Client: My target is a DUF4440 domain-containing protein from Rhodobacterales, possibly one domain of it: MTDTKDCAALQAREHARCAALMAGDAEALDPMLADDLVHIHLNGMADGKASYLAGVRDAYRFRGLSRGDLTIRSYGDFAVMTGPLSQQLEVLSTGQVMDVRAMTTQTWLRQSGEWVLNTCHSTPLQS

The starting binder is a nanobody, numbered sequentially along its chain: QVQLQESGGGLVQAGGSLRLSCAASGNTESIYEMGWYRQAPGKEREFVAAIIANAFEVYADSVKGRFTISRDNAKNTVYLQMNSLKPEDTAVYYCASNPGEYWGQGTQVTVSS

Here is the predicted structure of the unmutated complex.
Amino acid sequence: MTDTKDCAALQAREHARCAALMAGDAEALDPMLADDLVHIHLNGMADGKASYLAGVRDAYRFRGLSRGDLTIRSYGDFAVMTGPLSQQLEVLSTGQVMDVRAMTTQTWLRQSGEWVLNTCHSTPLQS
Amino acid sequence: QVQLQESGGGLVQAGGSLRLSCAASGNTESIYEMGWYRQAPGKEREFVAAIIANAFEVYADSVKGRFTISRDNAKNTVYLQMNSLKPEDTAVYYCASNPGEYWGQGTQVTVSS
């Protein structure tokens, strides 16, 4: 059963995560991620925490990033979050701008009283 | 800190295909981009294709629809599948990581008419 306090905390954490991404602020993002993070991109490739942070730091910038309605289910120190993602992303090495729309499944762990992202898996949305 | 090794170059007739490989070793955790550049005699090195942050594939306009870049998650190896090759694709192809930080030694691709 999802706790109202857990739902509010996870919403706030996801908003903070998106803000760090928009700022390109890998230092702010780092404590929001589990050390054993797995981030699976739309092309099926997976990053661990270090490679994911390197991308945020050096490879791209977000020109826009928004979430739609998020569905959150919490189970003690574990939670599942699903919902739409829209982002406009600039590739720094080429200047190309990519529009990405996806549904995400994210898992979260509560560690030392804070929610950290454990897994993110994205599936493309048509159009 | 990062070493890049290309393979798969060679001679091929126009309209043919070739698959290049680039294996990365060393401090591969720092790699956020891997890609291919090429240099024909007397010309400047030019961008061909790259995988950005394991998330996106980007291509030069001259190769879109003919070349495909991919990566093996189980290995630090990037591939360039080159189809419908033209004499204009003749060049030394270089693997690179993190825009110009590390370069391979290059592999010759020659497309005969």

Where does it sit?

Consultant: Mainly through CDR2, it meets target strand residues such as H41, D47, Y60, L89 and V91, and loop residues including N43 and S93. CDR1 also reaches a target helix bearing A54, D58 and A59. All structures and effects here are computed, with no experimental confirmation. Each mutant is compared with the template, the best design so far.

Client: Binder F56, in CDR2, rests against target L89, M98 and V100. Is F56I a predicted improvement or regression?

Consultant: A regression, with no reliable pose. Isoleucine is still hydrophobic, but its branch next to the backbone may fit this patch poorly.

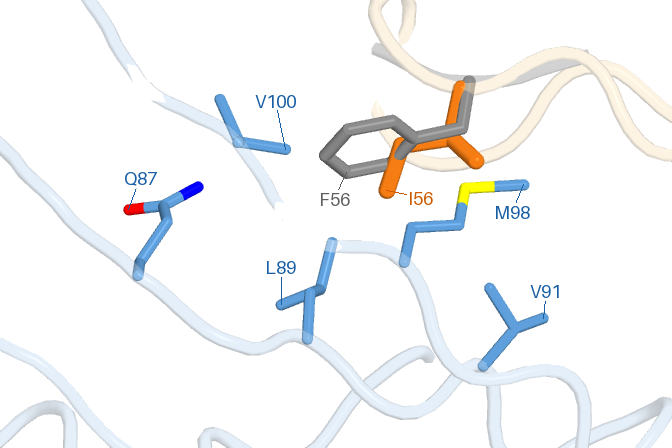
F56I near target L89, M98 and V100, with the old side chain gray, the new one orange and target residues blue. These views use one predicted model apiece and draw its polar contacts as dashes; the text counts only contacts that most of the models share.

Client: Next door, binder A55 touches target H41. If I introduce A55V, does predicted binding go down?

Consultant: Yes, sharply, and the placement becomes uncertain. There may be no room for two extra methyl groups.

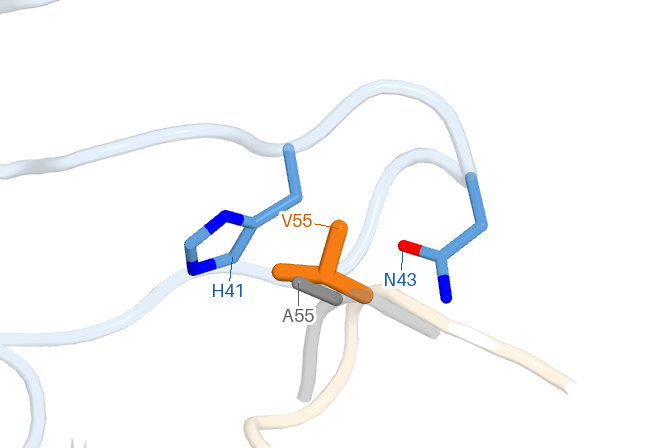
A55V with target H41 and N43.

Client: Binder Y59, at the end of CDR2, only grazes target Q96. Rate Y59S: helps, hurts or neutral?

Consultant: Neutral, as predicted, so the template stays. S59 makes a backbone hydrogen bond to Q96, while binder F56 trades target V100 for Y60. The tyrosine ring seems to contribute little.

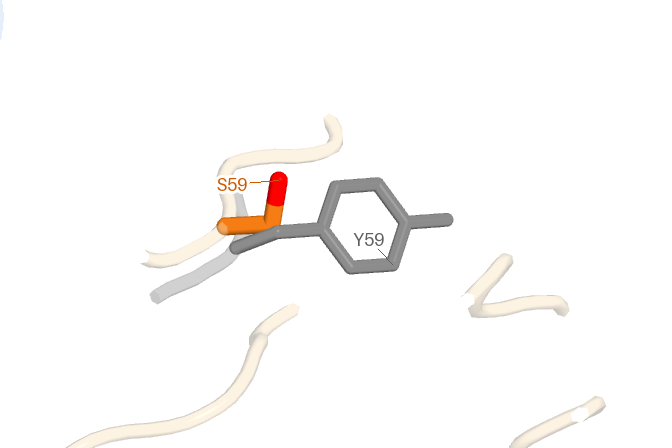
Y59S, with no target residue close enough to be drawn.

Client: In CDR1, binder Y32 lies on target A54, D58 and A59. Is Y32I likely to gain or lose affinity?

Consultant: Likely to gain, and it becomes the template. I32 keeps A54 and A59 but leaves D58, and binder F56 shifts from target V100 to Y60. A compact hydrophobe plausibly suits the two helix alanines.

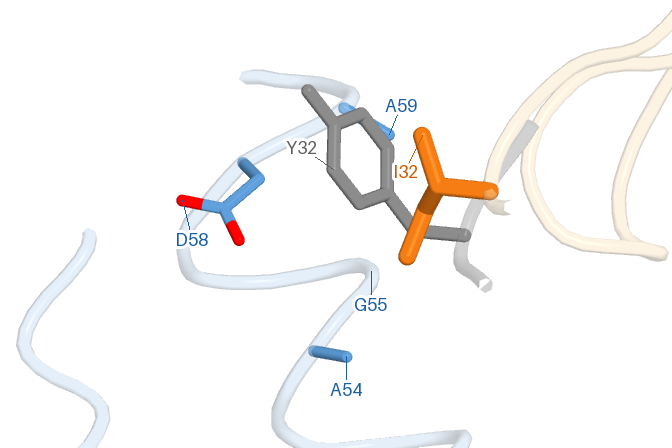
Y32I with target A54, G55, D58 and A59.

Client: Binder A55 still sits against target H41. With A55L, would the complex be more or less stable?

Consultant: Much less stable in the prediction, with no dependable pose. Leucine branches farther out than valine, so size looks like their shared problem.

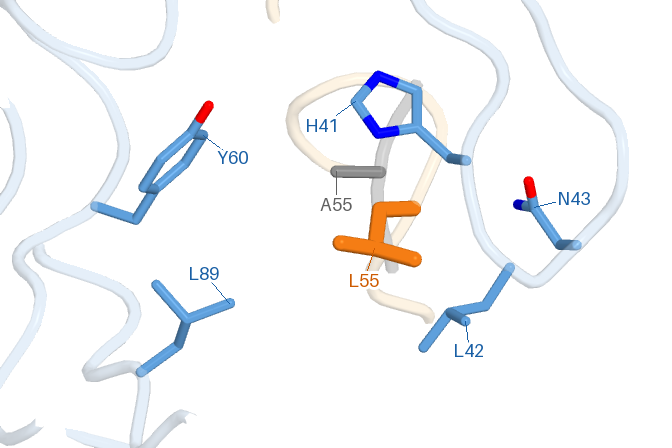
A55L with target H41, L42, N43, Y60 and L89.

Client: Binder I52, in CDR2, contacts target V91. Is I52L an improvement or a regression?

Consultant: A large predicted regression, leaving the docking unresolved. These isomers are similarly hydrophobic, which suggests that exact shape matters here.

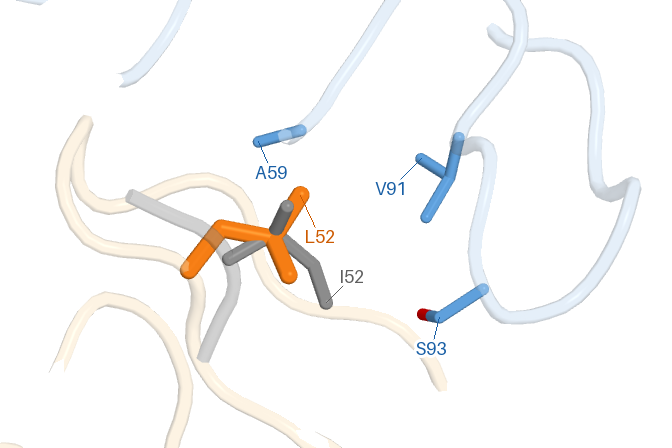
I52L laid onto the template's pose, with target A59, V91 and S93.

Client: Binder F56 now lies against target Y60, L89 and M98. Does F56G lower predicted binding?

Consultant: Yes, steeply, and no convincing complex emerges. Glycine probably leaves that hydrophobic patch uncovered and loosens the loop.

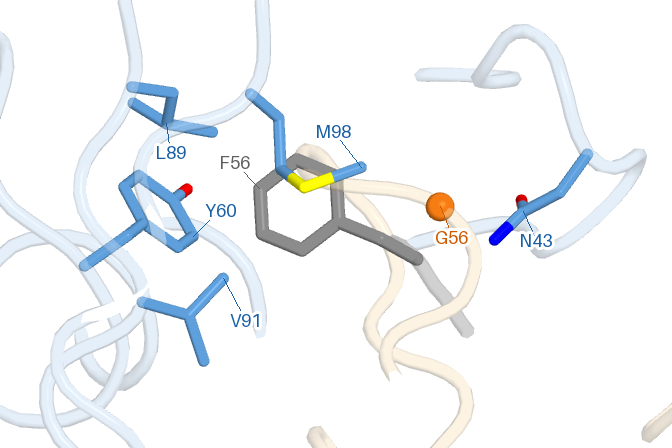
F56G with target Y60, L89, V91 and M98.

Client: Binder E33, in CDR1, hydrogen-bonds to target S93. How do you rate E33A?

Consultant: It hurts the prediction badly, and the pose is unreliable. Alanine cannot accept a bond from the serine hydroxyl, so an anchor is presumably lost.

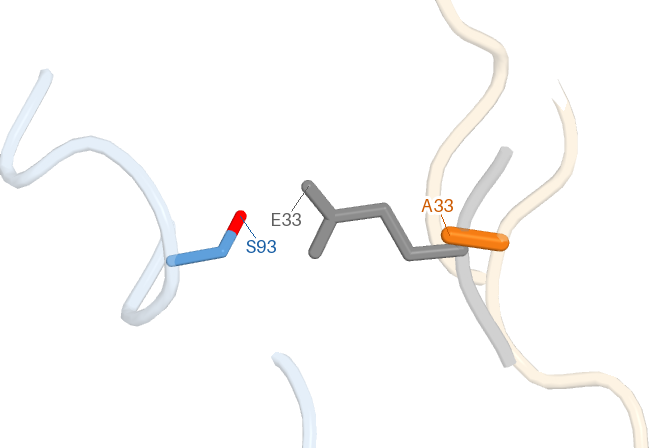
E33A with target S93.

Client: On the I32 template, binder Y59 just brushes target Q96. Would Y59S gain or lose affinity here?

Consultant: Likely neither, so it is not carried forward. The backbone bond to Q96 appears again, and such a bond needs no particular side chain.

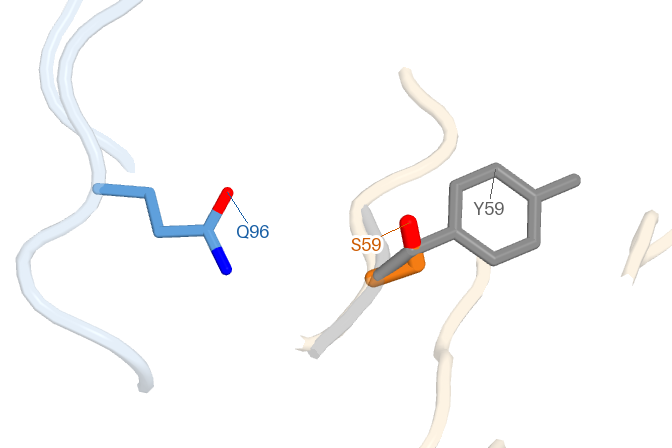
Y59S with target Q96.

Client: Back to binder I52, against target V91. Would I52Y make the complex more or less stable?

Consultant: Far less stable, by the prediction, with no clear placement. A long aromatic ring probably cannot fit where even leucine is poorly tolerated.

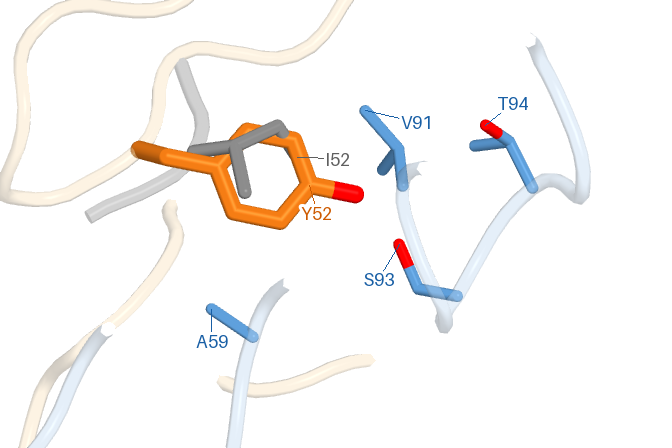
I52Y laid onto the template's pose, with target A59, V91, S93 and T94.

Client: Binder E57, in CDR2, touches target N43 and hydrogen-bonds to it. Is E57T an improvement or a regression?

Consultant: A major predicted regression, without a trustworthy pose. Threonine can form hydrogen bonds, but it is uncharged and may be too short to reach the N43 amide.

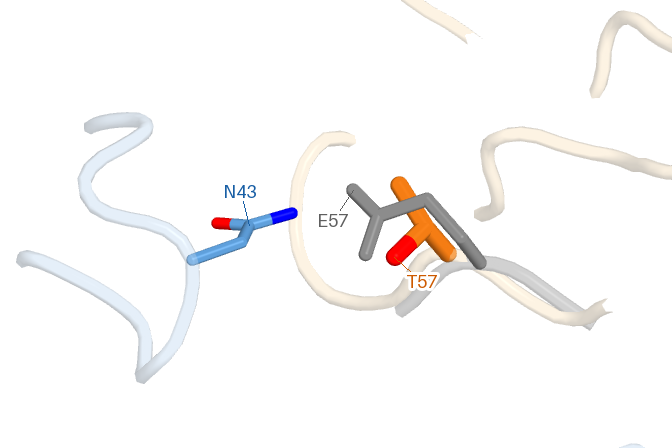
E57T with target N43.

Client: Binder A53, also in CDR2, leans on target Y60. If I introduce A53T, does predicted binding go down?

Consultant: No, it goes up, and T53 joins I32 in the template. The threonine hydrogen-bonds to target D47 in place of the Y60 contact. Neighboring binder N54 gains packing on target A46, a bond to its backbone, and a bond from its own backbone to D47. The added hydroxyl probably partners the carboxylate and settles the loop against this strand.

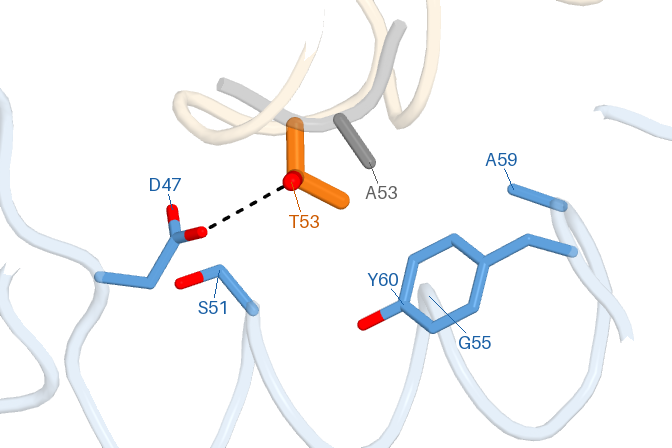
A53T with target D47, S51, G55, A59 and Y60.

Client: Binder I32 now touches target A54 and D58. Does I32E help, hurt or do neither?

Consultant: It is predicted to hurt greatly, and the pose becomes uncertain. A negative charge beside D58 is probably repelled, and glutamate covers a nonpolar surface poorly.

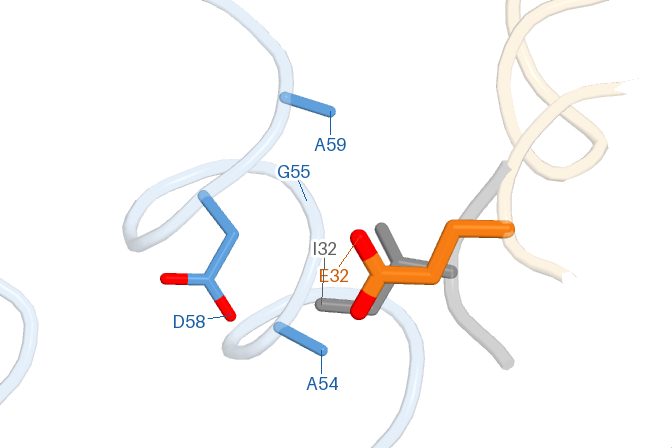
I32E with target A54, G55, D58 and A59.

Client: Binder A55 touches target H41 and makes a backbone hydrogen bond to target N43. Is A55G likely to gain or lose affinity?

Consultant: Likely to lose a great deal, with no settled pose. Glycine drops the methyl and adds flexibility. Taken with valine and leucine, this suggests a space that alanine just fills.

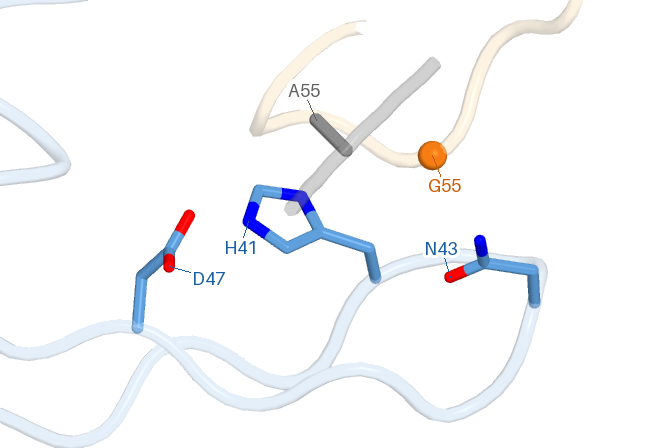
A55G with target H41, N43 and D47.

Client: What about I32Y, restoring the original residue where binder I32 meets target A54 and D58? More or less stable?

Consultant: More stable in the prediction, so the template now has Y32 with T53. The tyrosine rests on target D58 and A59. This reverses the earlier preference, and the contacts do not explain why. T53 may change how CDR1 meets the helix, or the difference may reflect variation between predictions.

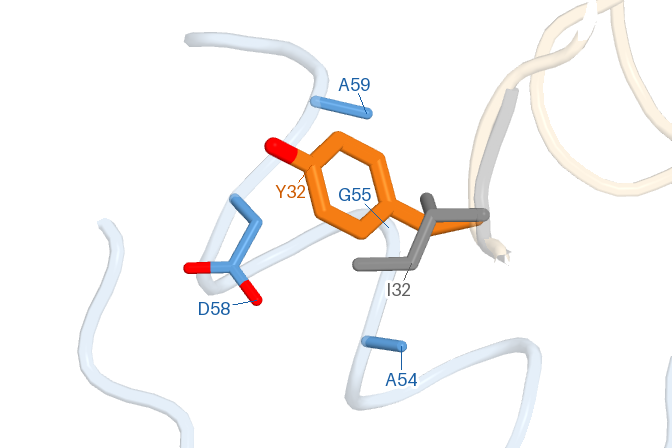
I32Y with target A54, G55, D58 and A59.

Client: Binder F56 still covers target Y60, L89 and M98. Is F56L an improvement or a regression?

Consultant: Neither; it is predicted to perform on par, and F56 stays. L56 only skims target N43, L89 and V91, so contacts alone do not account for the tie. Leucine may supply enough bulk without isoleucine's early branch, though the isoleucine and glycine mutants come from different templates.

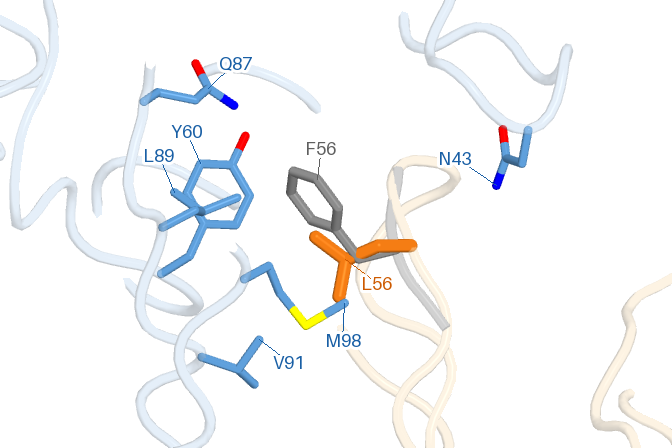
F56L with target N43, Y60, L89, V91 and M98.

Client: Binder E33 keeps its hydrogen bond to target S93. Does E33S lower predicted binding?

Consultant: Yes, heavily. S33 has no lasting target contact, binder I52 loses target Y60, and binder Y32 picks up target A54. Serine is polar but short, so, as with alanine, glutamate's reach or charge is probably what is missing.

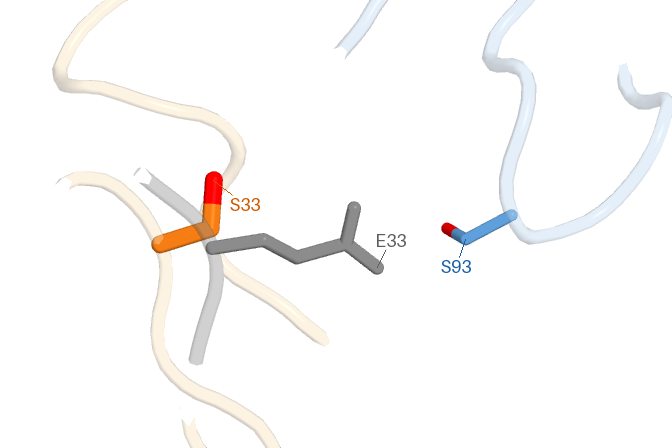
E33S with target S93.

Client: Which design is best overall?

Consultant: The template with Y32 and T53: QVQLQESGGGLVQAGGSLRLSCAASGNTESIYEMGWYRQAPGKEREFVAAIITNAFEVYADSVKGRFTISRDNAKNTVYLQMNSLKPEDTAVYYCASNPGEYWGQGTQVTVSS

Its only net mutation is A53T, yet it is predicted to bind far better than the start, with a confidently modelled interface.

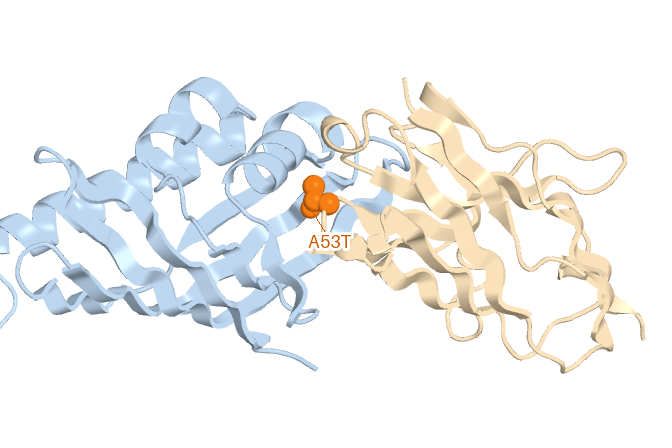
The final complex, with the target pale blue, the binder pale orange and the changed side chain, T53, as orange spheres.

Client: So what does this target want from a binder?

Consultant: The predictions favor a closely fitted CDR2 with hydrogen bonds around nonpolar contacts. On the polar side, they favor binder T53 toward target D47, and long acidic side chains at binder 33 and 57, toward target S93 and N43. Binder N54 bonds to target N43, A46 and D47, though no mutant tests it.

For packing, they favor isoleucine at binder 52 against target Y60 and V91, alanine at 55 against target H41, and phenylalanine or leucine at 56 near target L89. Binder 32 takes tyrosine or isoleucine against the helix, with tyrosine preferred alongside T53. Binder 59 accepts tyrosine or serine alike.

The predictions argue against shortening either glutamate, placing an acid beside target D58, enlarging or removing the methyl at binder 55, leucine or tyrosine at 52, and glycine or isoleucine at 56.